# Reading a nanobody interface on a small cysteine-rich bacterial domain

The target is a bacterial cysteine-rich CPCC domain-containing protein, or possibly one domain of it. The binder is a nanobody, a single antibody domain that makes contact through three variable loops (CDR1, CDR2 and CDR3) and, in this case, through part of its framework as well.

The covered surface is mixed in character. An exposed strand offers the acidic D20 and D21 beside the greasy I22, with K27 and Q29 close by. A loop of G43, G44, P45, F47 and D48 adds an aromatic patch with an acid at its edge. Near the C-terminus, S68 and D69 lead into R70, E71 and N72, where opposite charges sit side by side. A binder therefore meets oily patches ringed by charge.

All structures and binding outcomes here are the output of a structure prediction model; none has been measured in a laboratory.

Residues are numbered sequentially along each chain shown, not by an antibody numbering scheme.

Target sequence: MQQAICPCCRFPTLEKRGNDDICKVCKWQDDGQDDPHADEVWGGPNFDYSLTEARKNFKTYRIMFRESDREN

Starting nanobody: QVQLVESGGGSVQAGGSLRLSCAASGVTLSNYNVGWFRQAPGKQREFVAAIRSTDGNIYYADSVKGRFTITRDNAKNTMYLQMDSLKPEDTAVYYCNAVRVLRSGSLYDYWGQGTQVTVSS

Here is the predicted structure of the unmutated complex.
Amino acid sequence: MQQAICPCCRFPTLEKRGNDDICKVCKWQDDGQDDPHADEVWGGPNFDYSLTEARKNFKTYRIMFRESDREN
Amino acid sequence: QVQLVESGGGSVQAGGSLRLSCAASGVTLSNYNVGWFRQAPGKQREFVAAIRSTDGNIYYADSVKGRFTITRDNAKNTMYLQMDSLKPEDTAVYYCNAVRVLRSGSLYDYWGQGTQVTVSS
């Protein structure tokens, strides 16, 4: 049973936080970013996304990515 | 069948260099976000470097910037990690990873089995 909450979509989709596993719902690859650092761009597996932008995209598109990053 | 196979690991003295390879079959790596992760004993897996497929931009963990270089040879369907100025702290199993998210939302997430890098002081 999955127990950790994805910081982007808030569903319990992660085995544990900070292990670079991908949330099956919103596709956030969890590098451990969370509040209060949500506005920062960490430049890791989520590239130039902040958690804040990922959350906003999830609310709009039900996935963390901009439309341009899903074409390929 | 999709397979990612790492090679090039080994033991080296601090200050030395190694070049890791990740050869792919069953997928075309240029269509994937590709990257390297590492895991030392007793620690969580951590990001090392990646290339985003849509624009080719490259990202590095702060701990390796200036020392490691990720590249991809599309003709050989192989990704590389050149590791220079190695430190004992770089000792870990290194994994290659390929991720693709389709417009439909389908996720493809592949990992290699890992290659050991040991840096002695």

In the starting design, the framework holds the strand and nearby loops. The binder's R45 forms a salt bridge with the target's D21 and hydrogen bonds with N19, Q44 bonds to the backbone of R17 and G18, and the binder's F37 and F47 lie against P45. CDR2 reaches D48 and D69, while CDR3 covers I22, K27 and F65. This design is the first current lead.

## Step 1: N33→L, R52→Q, R100→L

N33, in CDR1, rests against the target's F47. R52, in CDR2, touches the same ring and forms salt bridges with D48 and D69, although the target's R66 is a like charge nearby. R100, in CDR3, only grazes N72. The substitutions make all three side chains uncharged, two of them leucine.

Predicted binding is greatly reduced, and the current lead stays. The model finds no placement it trusts, so no new contacts can be read. Losing the positive charge that faces two acids is a likely contributor, but the three changes cannot be separated.

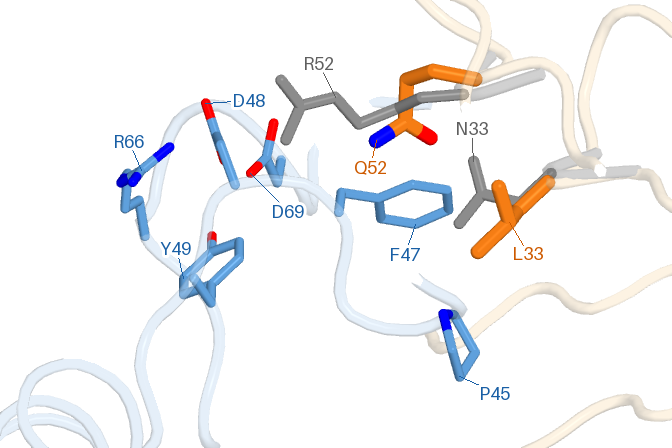
R52→Q and N33→L laid onto the earlier design's pose, near the target's F47, D48 and D69, with the old side chains gray, the new ones orange and the target's residues blue. Throughout, dashed lines are the polar contacts of just the one model drawn; the text counts only contacts that most of the models share.

## Step 2: N33→D, V34→I, T54→S

N33 again starts against the target's F47. V34, its CDR1 neighbor, has no steady contact with the target. T54, in CDR2, touches D69 and hydrogen-bonds to it. The substitutions put an acid at 33, a slightly larger aliphatic at 34 and a smaller hydroxyl residue at 54.

The result is again greatly reduced predicted binding, with no trustworthy placement, and the current lead is kept. An acid at 33 would add negative charge to a region that already holds the target's D48 and D69, which may contribute. This combination cannot confirm it.

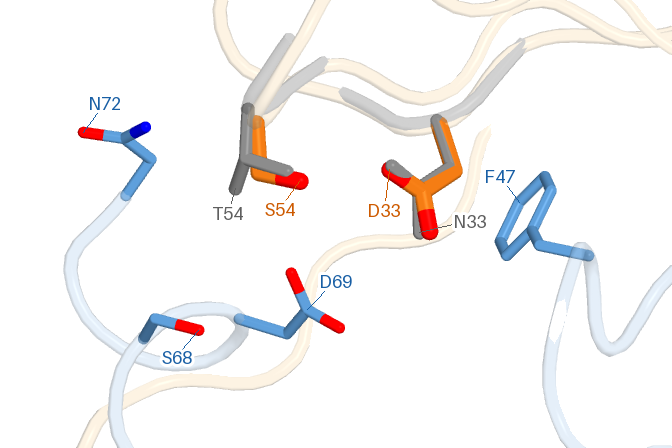
T54→S and N33→D laid onto the earlier design's pose, near the target's F47, S68 and D69.

## Step 3: S53→H, R103→D, L107→V

S53, in CDR2, makes no steady contact. R103, in CDR3, lies at the margin of R70 and E71. L107, also in CDR3, covers I22 and the carbon chain of K27. The substitutions introduce an aromatic ring at 53, reverse the charge at 103 and shorten the side chain at 107.

Predicted binding is greatly reduced, so the current lead does not change. This time the pose is clear, and D103 even gains a salt bridge with R70, while H53 meets E71. V107, however, keeps only K27, and V99 also loses its contact with I22. Thinner hydrophobic cover over I22 may outweigh the new salt bridge.

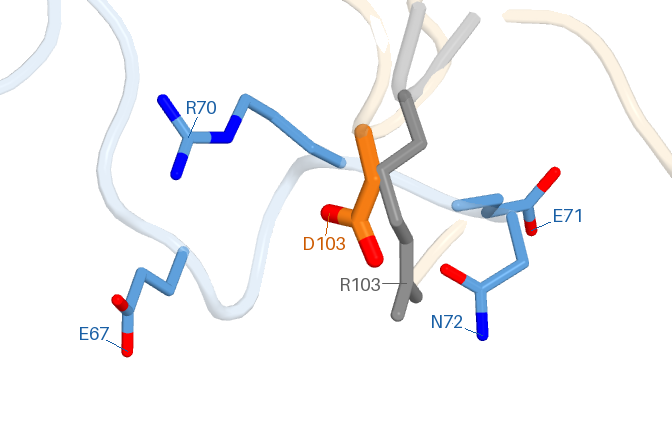
R103→D beside the target's R70, E71 and N72.

## Step 4: L102→K

L102 sits in CDR3 without a steady target contact. This single substitution replaces an oily side chain with a long, positively charged one, in a neighborhood that includes E71.

Predicted binding is reduced, plainly but not drastically, and L102 stays in the current lead. K102 makes only slight contact with E71 and N72. Opposite charges might have been expected to help, so the contacts do not explain the loss.

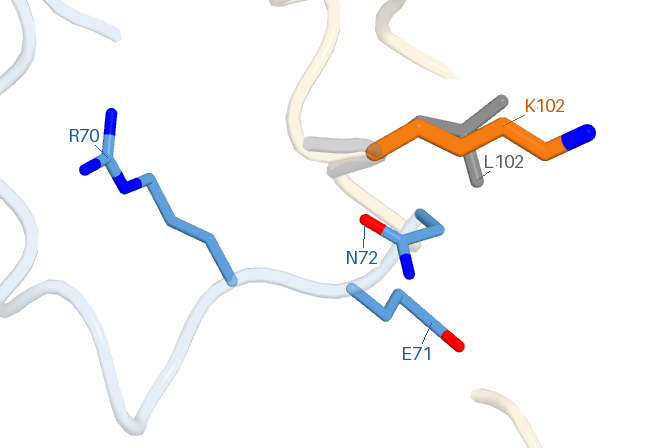
L102→K near the target's R70, E71 and N72.

## Step 5: T54→I, Y59→K, D109→S

T54 holds its hydrogen bond to D69. Y59, in CDR2, spreads over G43 and the target's F47. D109, late in CDR3, touches I22. The substitutions give position 54 a purely hydrocarbon side chain, replace the aromatic ring at 59 with a charged chain and remove the acid at 109.

Predicted binding is greatly reduced; the current lead carries on. No reliable pose emerges. Lysine cannot supply the aromatic surface that tyrosine offers the target's F47, which is one plausible cause among three.

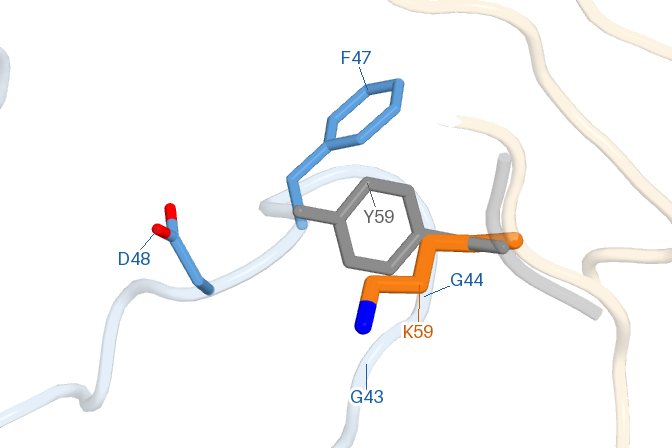
Y59→K near the target's G43, F47 and D48.

## Step 6: T54→S, R100→L, V101→I

T54 is bonded to D69, R100 grazes N72, and V101, in CDR3, rests on F65. The substitutions trim 54, remove the charge at 100 and enlarge the aliphatic side chain at 101.

Predicted binding is greatly reduced, and the current lead remains. S54 reproduces the threonine's contacts. L100 now meets E71, and I101 touches F65 and R70, with a backbone hydrogen bond to E71. Elsewhere, V99 loses I22 and Q44 loses its bond to G18. An oily leucine against a charged glutamate is a poor match, which may be part of the cause.

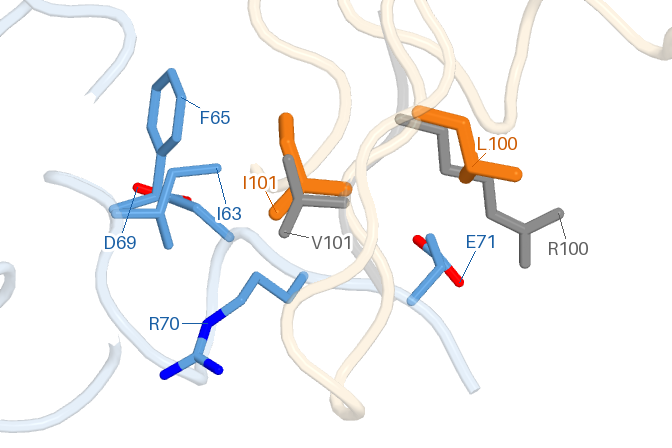
V101→I and R100→L near the target's F65, R70 and E71, with the old binder laid onto the new pose.

## Step 7: R52→K, L102→F, D109→N

R52 still bridges D48 and D69, L102 still lacks a steady contact, and D109 still touches I22. The substitutions keep the positive charge at 52, place an aromatic ring at 102 and swap the acid at 109 for its neutral amide.

Predicted binding is improved, and all three substitutions enter the current lead. K52 keeps both salt bridges and its contact with the target's F47. F102 now lies against E71, and N109 stays on I22. The retained charge at 52 suits the two acids, but no single substitution can be credited with the gain.

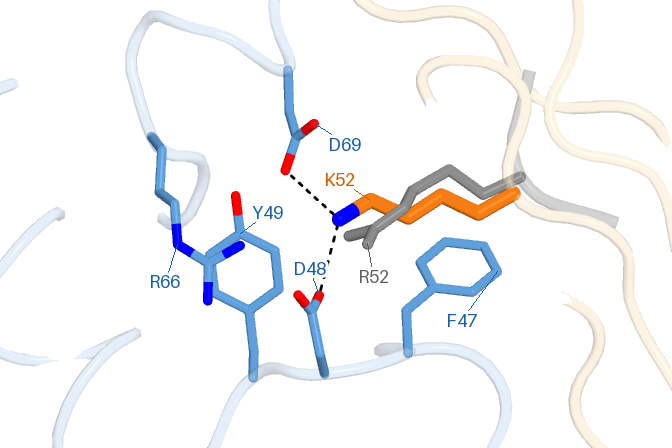
R52→K among the target's F47, D48, R66 and D69.

## Step 8: T54→S

T54 touches D69 and hydrogen-bonds to it. Serine keeps the hydroxyl group and drops a methyl group.

Predicted binding is unchanged, and the current lead keeps threonine. S54 makes the same contact and the same hydrogen bond, so the methyl group seems to matter little here.

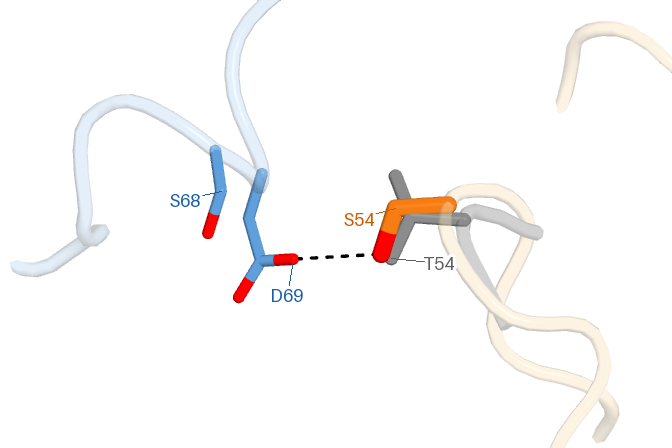
T54→S beside the target's S68 and D69.

## Step 9: Y59→L, L107→F, N109→D

Y59 covers G43 and the target's F47, L107 covers I22 and K27, and N109 touches I22. The substitutions remove an aromatic ring at 59, add one at 107 and restore the acid at 109.

Predicted binding is greatly reduced, and none of the three is adopted. Each new side chain touches the same target residues as the old one, although V99 loses I22. These contacts do not account for so large a drop.

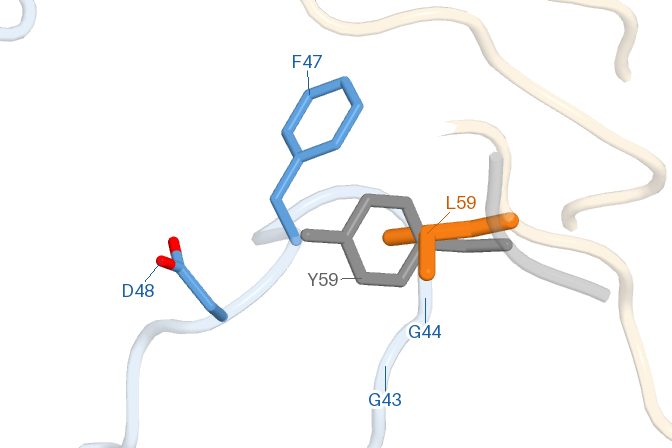
Y59→L near the target's G43, F47 and D48.

## Step 10: N33→F, T54→H, Y59→V

N33 and Y59 both meet the target's F47, while T54 is bonded to D69. The substitutions bring a large ring to 33, a bulkier polar ring to 54 and a small aliphatic side chain to 59.

Predicted binding is greatly reduced, with no dependable pose, and the current lead stands. Phenylalanine is much bulkier than asparagine and valine much smaller than tyrosine, so the fit around the target's F47 may be upset from either side.

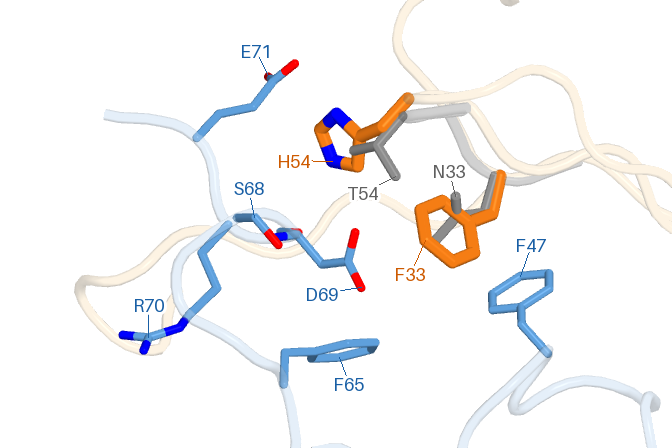
T54→H and N33→F laid onto the earlier design's pose, near the target's F47, S68 and D69.

## Step 11: T54→Y, R100→T, R103→T

T54 contacts D69. In the current lead, R100 forms a salt bridge with E71, and R103 lies across R70, E71 and N72, with hydrogen bonds to E71 and N72. The substitutions enlarge 54 and remove two positive charges from CDR3.

Predicted binding is unchanged, and the current lead is retained. Y54 shifts to S68, T100 makes only slight contact with E71, and T103 keeps R70, N72 and the backbone bond to E71. The lost salt bridge may be offset by having less positive charge near R70.

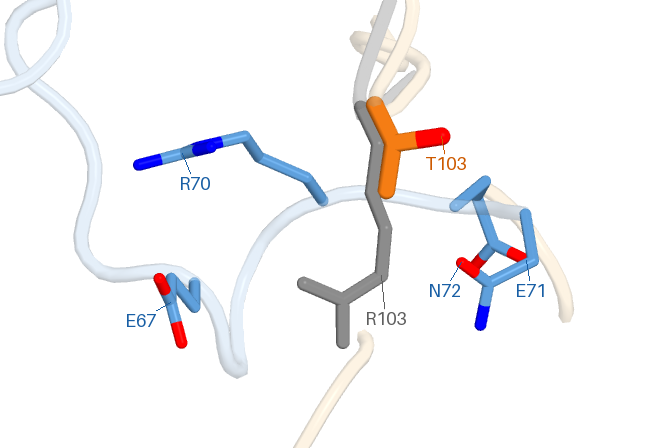
R103→T near the target's R70, E71 and N72.

## Step 12: R100→V, F102→L, R103→S

R100 pairs with E71, F102 lies against the same residue, and R103 spans R70, E71 and N72. The substitutions leave all three positions smaller and uncharged.

Predicted binding is unchanged once more, and the current lead keeps its residues. V100 and L102 both touch E71, while S103 retains hydrogen bonds to E71 and N72. Small, neutral side chains appear tolerable here, at least in combination.

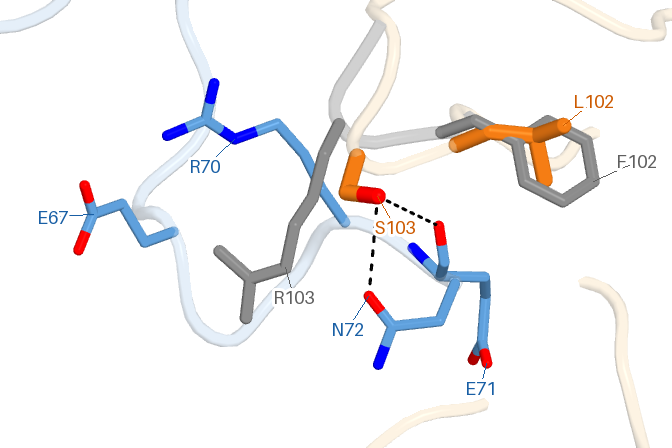
R103→S and F102→L near the target's R70, E71 and N72.

## Step 13: R103→Q

R103 has the same broad contacts with R70, E71 and N72. Glutamine is also long and polar, but carries no charge.

Predicted binding is improved, and Q103 joins the current lead. Its side chain hydrogen-bonds to R70 and to the backbone of E67 and R70, and the backbone bond to E71 persists. A neutral amide can form hydrogen bonds without setting a second positive charge against R70, a likely reason for the gain. As the only substitution, it earns the credit.

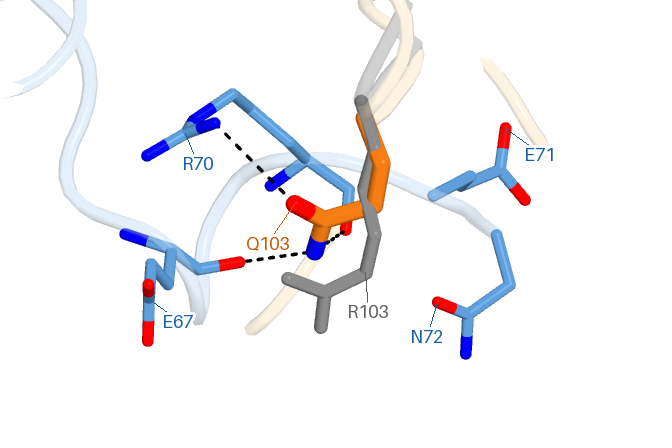
R103→Q among the target's E67, R70, E71 and N72.

## Step 14: N31→Y, Q103→N, G105→I

N31, in CDR1, grazes E71. Q103 holds its hydrogen bonds to E67 and R70. G105, in CDR3, comes near K27 and I63. The substitutions place an aromatic ring at 31, shorten the amide at 103 and add an aliphatic side chain at 105.

Predicted binding is improved, and all three are carried forward. N103 gives up the bonds to E67 and R70 but keeps E71 and N72. Y31 and I105 themselves gain little contact. Elsewhere, N97 bonds to Q29, the backbone of S104 bonds to K27, and V101 reaches K27. These new contacts along the strand may compensate for those lost at 103, though the gain cannot be assigned to one substitution.

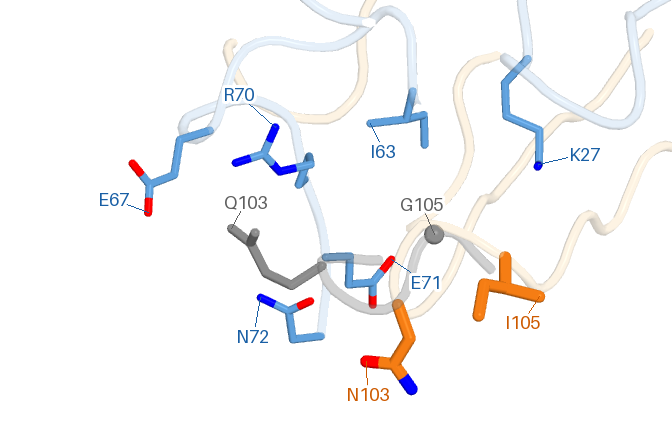
Q103→N and G105→I near the target's K27, I63, E71 and N72.

## Step 15: K52→I, T54→N, V99→F

K52 bridges D48 and D69, T54 bonds to D69, and V99, in CDR3, covers I22. The substitutions remove the charge at 52, put an amide at 54 and enlarge 99 to an aromatic.

Predicted binding is greatly reduced, no credible pose is found, and the current lead is untouched. Isoleucine cannot pair with the two acids, a probable contributor alongside the other changes.

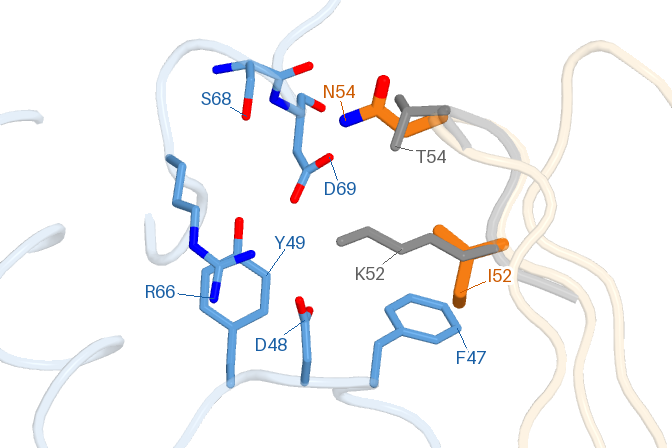
K52→I and T54→N laid onto the earlier design's pose, near the target's D48, R66 and D69.

## Step 16: T54→A

T54 touches D69 and hydrogen-bonds to it. Alanine removes the hydroxyl group and with it the side chain's hydrogen bond.

Predicted binding is unchanged, and threonine stays. A54 still touches D69, and K52 now lies against that residue too. The hydrogen bond from 54 therefore seems to add little to the prediction.

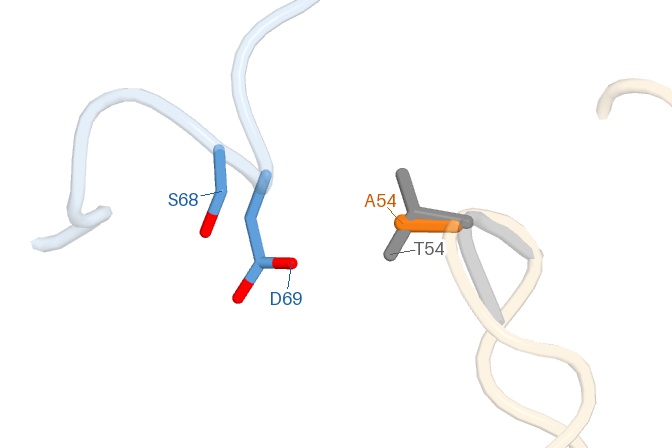
T54→A beside the target's S68 and D69.

## The final design

The overall best is the lead formed in Step 14. It differs from the start by N31→Y, R52→K, L102→F, R103→N, G105→I and D109→N, and its predicted binding is greatly improved over the starting design.

Final nanobody: QVQLVESGGGSVQAGGSLRLSCAASGVTLSYYNVGWFRQAPGKQREFVAAIKSTDGNIYYADSVKGRFTITRDNAKNTMYLQMDSLKPEDTAVYYCNAVRVFNSISLYNYWGQGTQVTVSS

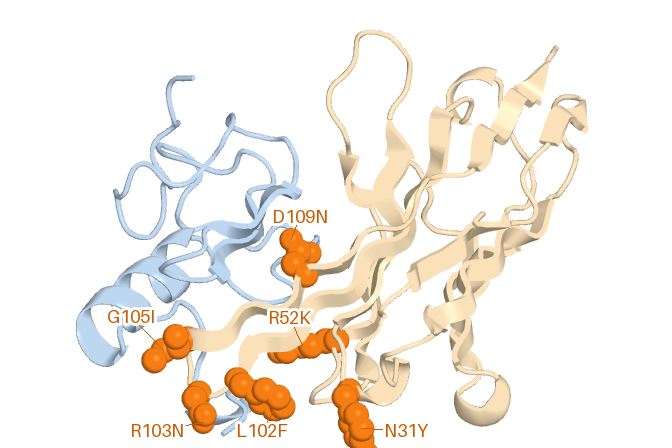
The whole final complex, with the target pale blue, the binder pale orange and the side chains that differ from the start shown as orange spheres.

## What this target wants from a binder

The predictions favor a positive charge at binder position 52, facing the target's D48 and D69. Lysine serves in the final design, while both neutral replacements, glutamine and isoleucine, appear in combinations that fail badly. Those combinations leave the blame shared.

Around the target's F47, the predictions favor keeping N33 and Y59. Leucine, aspartate and phenylalanine at 33, and lysine, leucine and valine at 59, all occur in greatly reduced designs, though never alone.

I22 wants modest hydrophobic cover from V99 and L107. V99 loses this contact in Steps 3, 6 and 9, all with greatly reduced predicted binding. That is a pattern rather than proof, but it advises against disturbing this patch. Asparagine at 109 accompanies an improvement, and the return to aspartate accompanies a large loss, again among other changes.

Near R70, E71 and N72, position 103 favors a neutral amide. Glutamine helps on its own, asparagine sits in the best design, and threonine and serine are tolerated in combination. At 102, an oily side chain is the safer choice, since lysine alone reduces predicted binding. The salt bridge from R100 to E71 looks helpful but not essential: threonine and valine are tolerated there in combination, whereas leucine appears only in failing sets.

Position 54 is forgiving: serine and alanine each leave the prediction unchanged, so it offers little to gain. The framework contacts, especially R45 with D21 and N19, persist into the final design. They are never varied, so their importance is inferred from contacts alone, and the cautious course is to preserve them.